Scientist: The target is a PNPLA domain-containing protein from Bacillariaceae: MKAFSLSPGGLLLPYHLGALQSLMESGALQPTSDIVGGSSAGSIAAMSYGCGLKPTDILEATIKVSDQCHDLKRARGNLLPLLRHEMETRVGPEEFDFLMTSAEEGGGGRRIGIAYKEIFPQRKSYLQCDFESRQDLFQSVSYSCMFPFFATNYPCMMDSSSFPPRLMVDGFFSVPRARFGCPDFEPYLGDPKGQEQEDDGGTVVNGKENNKKPDRTIAISVFPKDMIGMEAFSDDNCISPSIITEEDSNQLSVTDMFRIATQASSREELTQVYEMGARDAEAWCRREEQRKSRVDHTEATIKLDSI

The starting design is a 71-residue minibinder: KSFRDHVEDVLQDLYDELFPDEGDVGDMDLLGFIFGSPDPMKAFRDYLKKFLEKLDALPNFEAIIEFWFSQ

Here is the predicted structure of the unmutated complex.
């Protein structure tokens, strides 16, 4: 059982969508056993996956949001309202039921986690894996996307359902910098000692859930791993863009990716980002097949030598 | 410590922890794109100061909650 941990990325969201599509097509992501979690753009991708949405439909939604930001003359401050509207339009009761219904009962049976950070009254990191309603799902993703003064014109999002109210920020802030906002599944899953609700983590609400620890966590980063210092993940455990100094003048630079993440761009660029994610995940799948062959050969050799 | 002072302190601490001056390559370039500024930490402080000044102009906590949800 694997976990896929999706980075923040703003309007680079299509990178995650392309990556998830390739992982599903290859069988490297197994919806009935693996978990997908994310922060910010990664949380939108995780929700889209969990609700059974087609990646290309969410690419179209992202292009629509980019066009709206262009018409508004700025993405900063406008992103979350526009993205939330698209989520509410595309995730109806049927899509939510697909997320919440087991595969045996005709649903998706998919496991997702949405990461965000409480900053008041306590500093607590959350990875929310269960949802009371469609509105609870949207609210958790909205918290996850709440990068101060970027997603909206506000520093954080308020939950006034308690006194004092809770204040929430983007999941980027929920993990150490070496993870670049990619959620950590170990505090929430696979702990045989049980669950600790206040130990700098989120909440895993279980009725019938499997608390088995993942064998591996694979990060998916919309930015090149080495450029943003994702030291928490080895190369074998990370899907991210390669910056190759080749003759292809159409290749996106790191600066282009920072721009696309934070500003209105084009259908062409966002489609290219989607295709990059699909190709990078496909390349990872090939390396994973080779890695498994080496491991199997080494184990067979060790067993022969031990006789 | 007031609600407003706590919010300011926590947000500044989080940014300092995750984006230290000796941070990873590209952090300040990315923050520059995020905040539209060559000095992104100053821009963040300015946005926060303006936001807190709006809260200071409000008469009570109920008005603060209404302001927050009206935006």
């Amino acid at each position: 059982m694997k976990a896929f941990s999706l980075s923040p990325g703003g309007l680079l969201l299509p990178y995650h969508l392309g990556a998830l599509q390739s992982l599903m097509e290859s069988g490297a992501l197994q919806p009935t056993s693996d978990i997908v979690g994310g922060s910010s753009a990664g949380s939108i991708a995780a929700m889209s996956y969990g609700c059974g949405l087609k990646p290309t439909d969410i690419l179209e939604a992202t292009i629509k949001v980019s066009d709206q930001c262009h018409d508004l003359k700025r993405a900063r401050g406008n992103l979350l309202p526009l993205l939330r509207h698209e989520m509410e339009t595309r995730v109806g009761p049927e899509e939510f039921d697909f997320l919440m219904t087991s595969a045996e009962e005709g649903g998706g049976g998919r496991r997702i986690g949405i990461a965000y950070k409480e900053i008041f009254p306590q500093r607590k990191s959350y990875l929310q894996c269960d949802f009371e309603s469609r509105q609870d799902l949207f609210q958790s993703v909205s918290y996850s996307c709440m990068f101060p003064f970027f997603a909206t014109n506000y520093p954080c999002m308020m939950d006034s359902s308690s006194f004092p109210p809770r204040l929430m920020v983007d999941g980027f802030f929920s993990v150490p910098r070496a993870r670049f906002g990619c959620p950590d599944f170990e505090p929430y899953l696979g702990d045989p000692k049980g669950q600790e609700q206040e130990d700098d983590g989120g909440t895993v609400v279980n009725g019938k859930e499997n608390n088995k620890k993942p064998d591996r966590t694979i990060a998916i980063s919309v930015f090149p791993k080495d450029m943003i210092g994702m030291e928490a993940f080895s190369d074998d455990n990370c899907i991210s863009p390669s910056i190759i100094t080749e003759e292809d003048s159409n290749q996106l630079s790191v600066t282009d990716m920072f721009r696309i993440a934070t500003q209105a761009s084009s259908r062409e660029e966002l489609t290219q980002v989607y295709e990059m994610g699909a190709r990078d995940a496909e390349a990872w799948c090939r390396r994973e097949e080779q890695r498994k062959s080496r491991v199997d050969h080494t184990e067979a050799t060790i067993k022969l030598d031990s006789i | 410590k007031s609600f407003r002072d706590h919010v300011e302190d926590v947000l500044q601490d989080l940014y300092d922890e995750l984006f230290p001056d000796e941070g990873d390559v590209g952090d300040m370039d990315l923050l520059g794109f995020i905040f539209g500024s060559p000095d992104p930490m100053k821009a963040f402080r300015d946005y926060l100061k303006k936001f807190l000044e709006k809260l200071d102009a409000l008469p009570n906590f109920e008005a603060i909650i209404e302001f927050w949800f009206s935006q």

How does it sit?

Colleague: Its four helices cover a largely hydrophobic surface. Helix 1 lies along target I119, F120 and F173, with salt bridges to R123. Helix 2 meets target F180 and F258, helix 3 gathers around target F149, and helix 4 hydrogen-bonds to target Y154 and C156. All structures and binding outcomes here are computational estimates, and none has been measured.

Scientist: What does F51V in helix 3 do in the first round?

Colleague: It is predicted to weaken binding greatly. Binder F51 rests against target F149, Y154 and P155, whereas the valine variant cannot be placed reliably. Valine may be too short to fill that space. The start remains the running best.

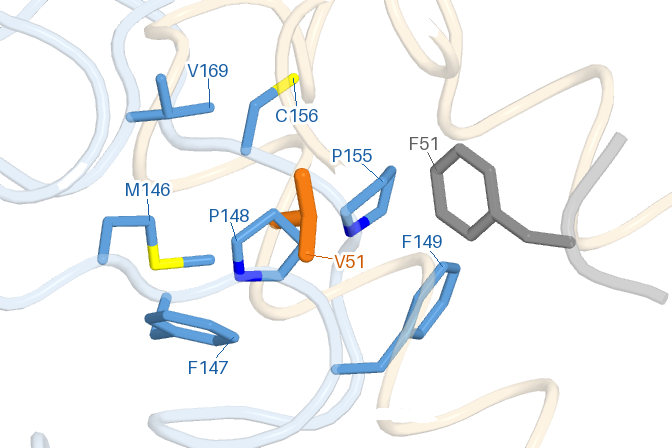
F51V overlaid on the earlier pose near target F149 and P155, with the old side chain gray, the new one orange and target residues blue. Throughout, dashed lines are the polar contacts of just the one model drawn; some don't hold up in repeat predictions, and the text doesn't count them.

Scientist: What about L11M in helix 1 with Y47I in helix 3?

Colleague: Computed binding goes down sharply, and the pair is dropped. The pose changes: binder residue 11 leaves target I119 and P155 for F149, which residue 47 touches before and after. Neither edit can be blamed alone.

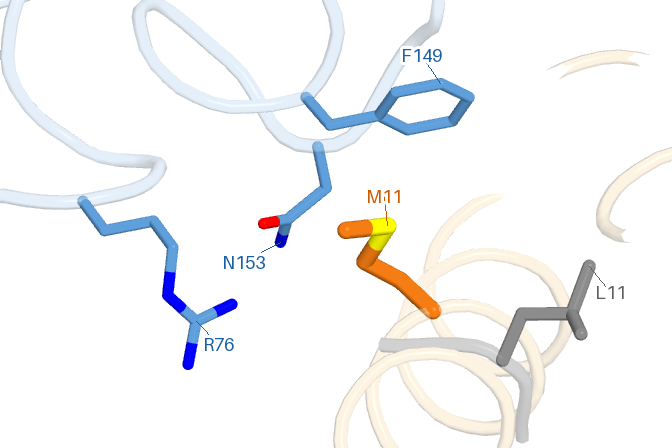
L11M near target R76, F149 and N153, with the old binder overlaid on the new pose.

Scientist: And H6D in helix 1?

Colleague: It is expected to enhance affinity and joins the running best. Both histidine and aspartate lie against target F120, while binder F19 loses target F147 and binder F69 eases away from target S160. These contacts don't explain the gain.

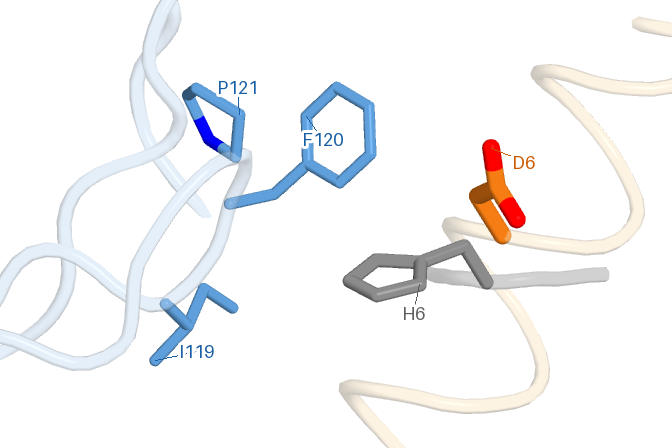
H6D beside target I119, F120 and P121.

Scientist: How does F33Q in helix 2 fare?

Colleague: It is predicted to destabilize the complex, so F33 stays. The ring spans target T255, F258, R259 and T262. Glutamine keeps F258 and T262 and hydrogen-bonds to target Q263. Elsewhere, binder L30 loses target F180, and binder F69 regains target S160. The new hydrogen bond probably cannot repay the lost nonpolar packing.

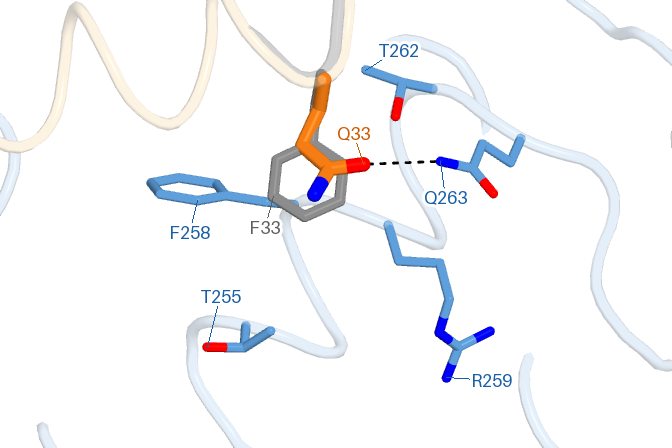
F33Q among target F258, T262 and Q263.

Scientist: What happens with L14W in helix 1?

Colleague: The edit is computed to be unfavorable and is set aside. Tryptophan keeps leucine's contacts with target I119, V169 and F173 and adds P148. Touching more need not mean fitting better, and the bulky ring may crowd a site that leucine already fills.

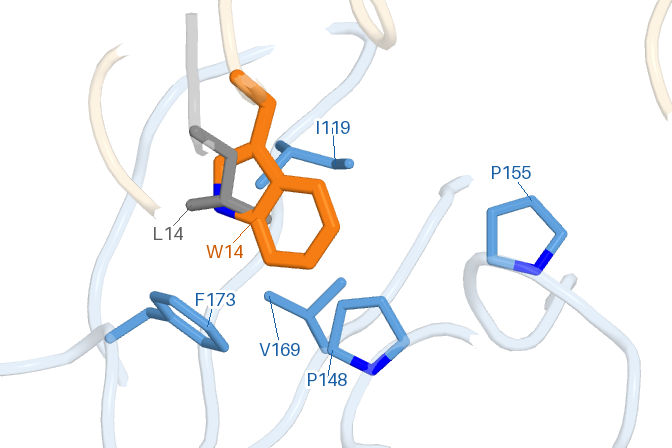
L14W among target I119, P148, V169 and F173.

Scientist: And L48A in helix 3?

Colleague: Computed binding goes up, so the running best now carries H6D and L48A. Alanine touches target F149 as leucine does, while binder L11 gains that same ring and binder L14 gains target P148. A smaller side chain may let helix 1 settle closer.

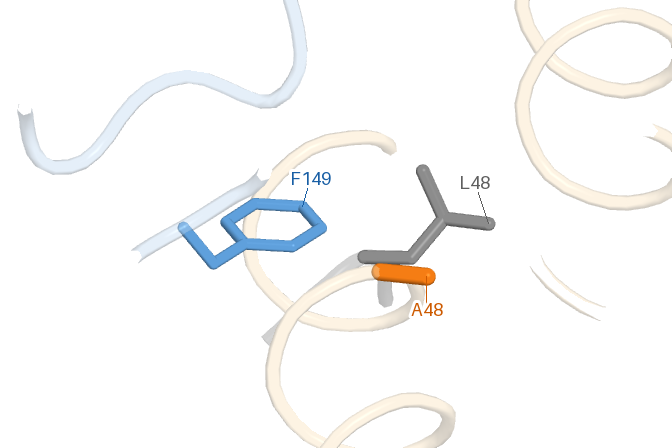
L48A beside target F149.

Scientist: What does E17P do in helix 1?

Colleague: Predicted binding is about the same, and E17 is kept. Either residue touches target F173, and with proline, binder D13 and L14 pick up target I119 and P155, respectively. Proline usually disrupts helices but may be tolerated this near the helix's end.

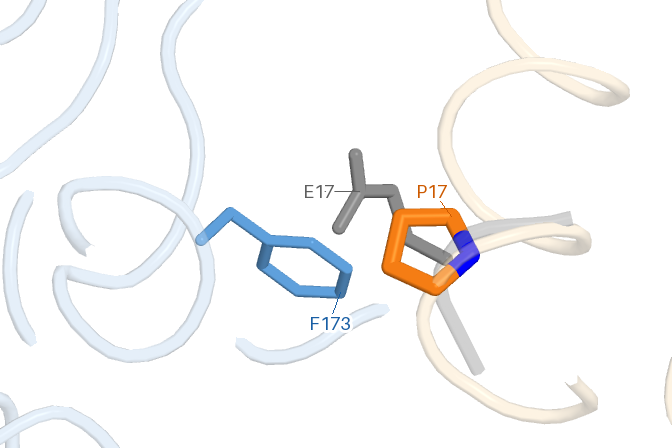
E17P beside target F173.

Scientist: How about I65S in helix 4?

Colleague: It is computed to be roughly neutral and isn't carried forward. Isoleucine leans on target M158 and P165, whereas serine only grazes M158 and S160, and binder F61 loses target F163. This patch of packing seems to contribute little.

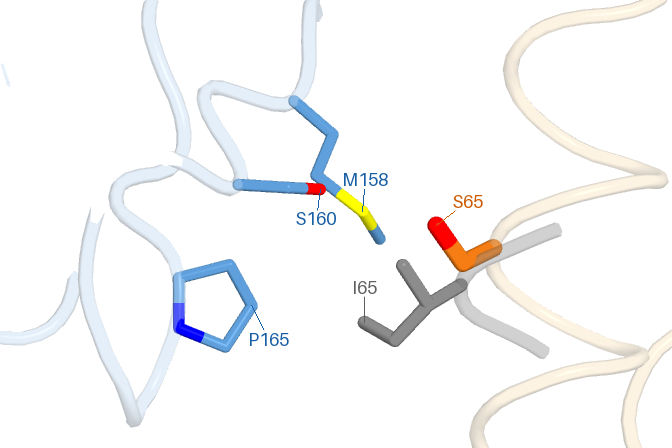
I65S near target M158, S160 and P165.

Scientist: What if helix 2 takes both D29E and I34V?

Colleague: Expected affinity hardly moves, so the running best stands. Glutamate keeps aspartate's contact with target F258 and adds a hydrogen bond to target T255. Valine reaches target F147 and F150 just as isoleucine does. Both edits preserve the side chain's character, which may explain the tie.

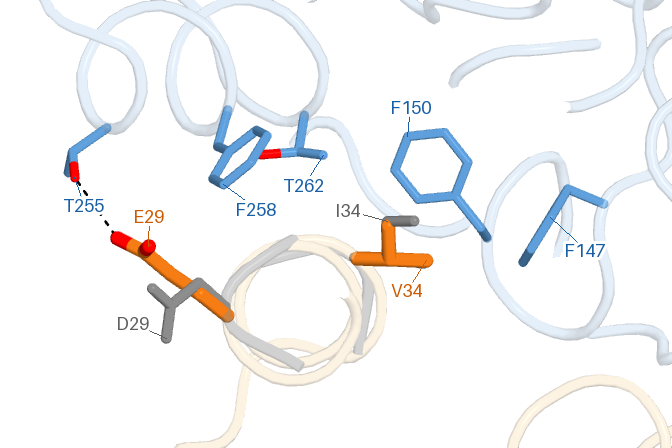
D29E and I34V with target F147, F150, T255 and F258.

Scientist: And a round with D27M in helix 2 and F69L in helix 4?

Colleague: Together they are predicted to stabilize the complex, and both enter the running best. Binder residue 27 trades a salt bridge with target R177 for contact with target F172 and F180. Binder F69 only brushes target S160, whereas leucine settles against it and target M158. Flexible methionine suits aromatic neighbors, and exposed salt bridges are often worth little, so better nonpolar packing is a plausible cause. The two edits' contributions can't be separated.

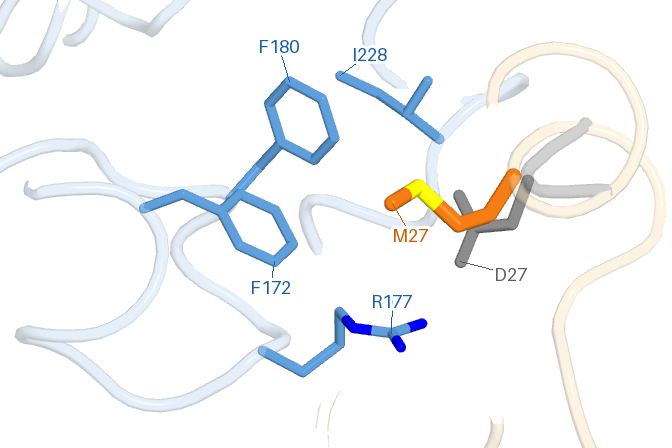
D27M among target F172, R177 and F180.

Scientist: Back in helix 1, what about E17D?

Colleague: Computed binding holds about level, and glutamate stays. In the current running best, E17 forms salt bridges with target K117 and R123. The shorter aspartate loses K117 but keeps R123, along with the contact to target F173 and a backbone hydrogen bond to target R177. Binder A48 also slips off target F149. The K117 bridge appears dispensable.

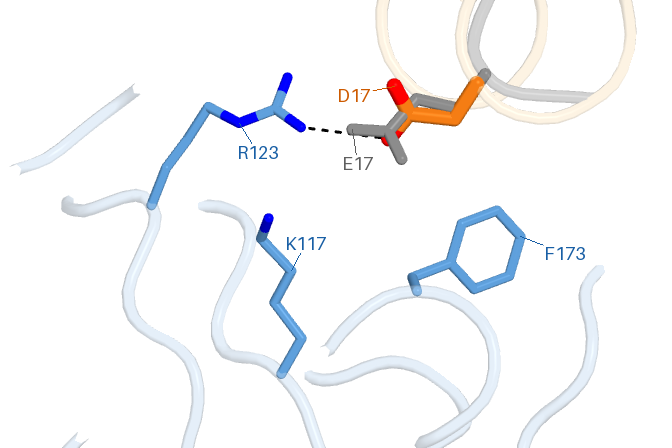
E17D with target K117, R123 and F173.

Scientist: What comes of V7R in the same helix?

Colleague: It is expected to reduce affinity severely and is discarded. Valine only skims target L167, and the arginine variant has no dependable pose. A long, charged side chain may be hard to accommodate beside this hydrophobic surface.

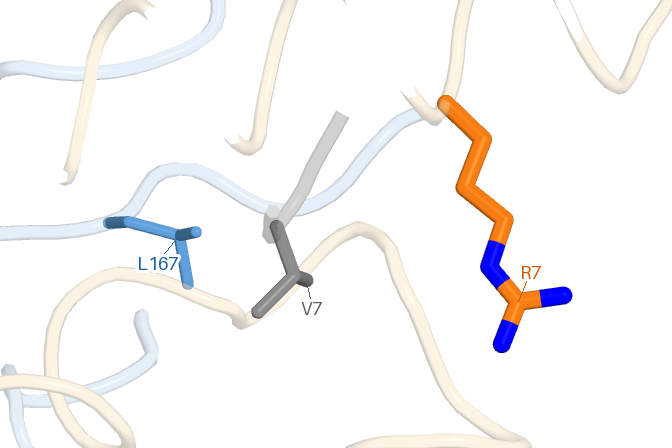
V7R overlaid on the earlier pose beside target L167.

Scientist: And V10W, a helical turn along?

Colleague: That is computed to be strongly unfavorable, so V10 remains. Valine nestles against target I119 and F120. With tryptophan, the binder's placement is uncertain, so crowding is only a likely explanation.

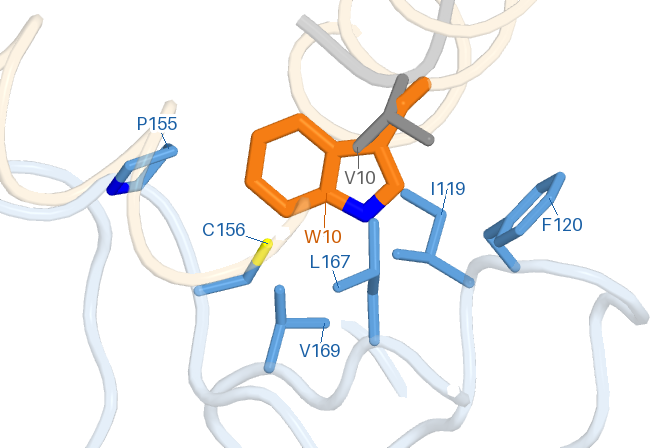
V10W overlaid on the earlier pose near target I119, F120 and V169.

Scientist: How do D29W in helix 2 and F51I in helix 3 do together?

Colleague: Predicted binding is essentially unchanged, and neither is adopted. Tryptophan extends binder residue 29 from target F258 to M227, V254 and T255 as well. Isoleucine holds target F149 and P155 but loses Y154. Other contacts shift too: binder D24 gains a salt bridge with target R177, for instance, and binder W68 loses target L167. Isoleucine may fill the site better than valine, or tryptophan may offset a loss.

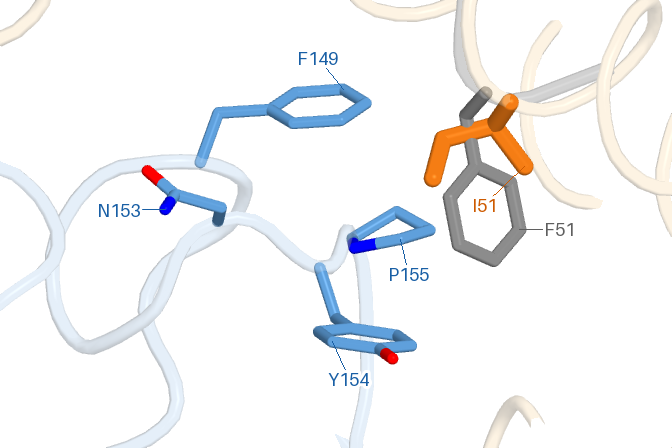
F51I beside target F149, Y154 and P155.

Scientist: What about D29Y alone?

Colleague: Expected affinity stays much the same, so D29 is retained. Tyrosine keeps target F258 and both touches and hydrogen-bonds to target T255, which binder F33 gives up. One contact may simply replace another.

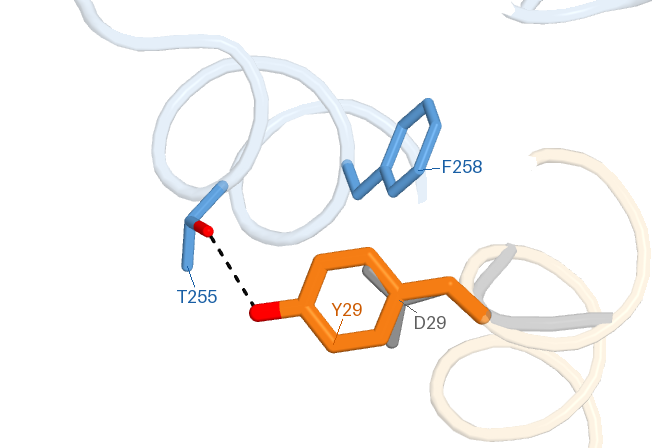
D29Y beside target T255 and F258.

Scientist: Which design ranks highest overall?

Colleague: The one with H6D, D27M, L48A and F69L, predicted to bind far more strongly than the start, with a confidently modelled interface: KSFRDDVEDVLQDLYDELFPDEGDVGMMDLLGFIFGSPDPMKAFRDYAKKFLEKLDALPNFEAIIEFWLSQ

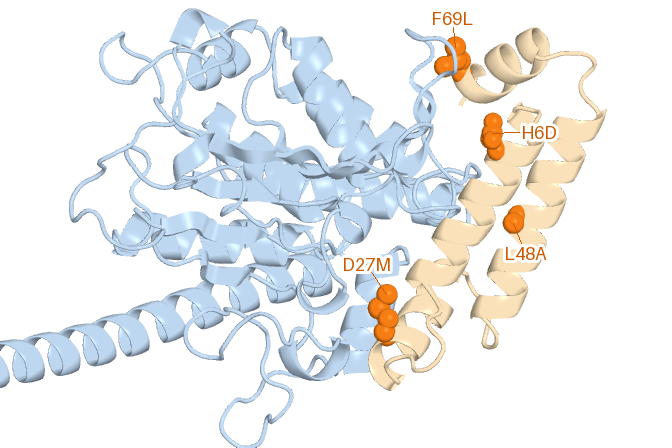
The final complex, with the target pale blue, the binder pale orange and the side chains from H6D, D27M, L48A and F69L as orange spheres.

Scientist: So what does this target want from a binder?

Colleague: The predictions favor hydrophobic side chains sized to their sites. Binder V10 and L14 cover target I119, binder F33 lies over target F258, and binder F51 and W68 meet target Y154 and P155, though W68 is never varied. Acidic binder D13 and E17 pair with target R123.

On the binder, the predictions also favor aspartate at 6, small alanine at 48, and methionine at 27 together with leucine at 69. Positions 17, 29 and 65 appear tolerant. They argue against tryptophan at 10 or 14, arginine at 7, polar glutamine at 33, a side chain as short as valine at 51, and L11M combined with Y47I.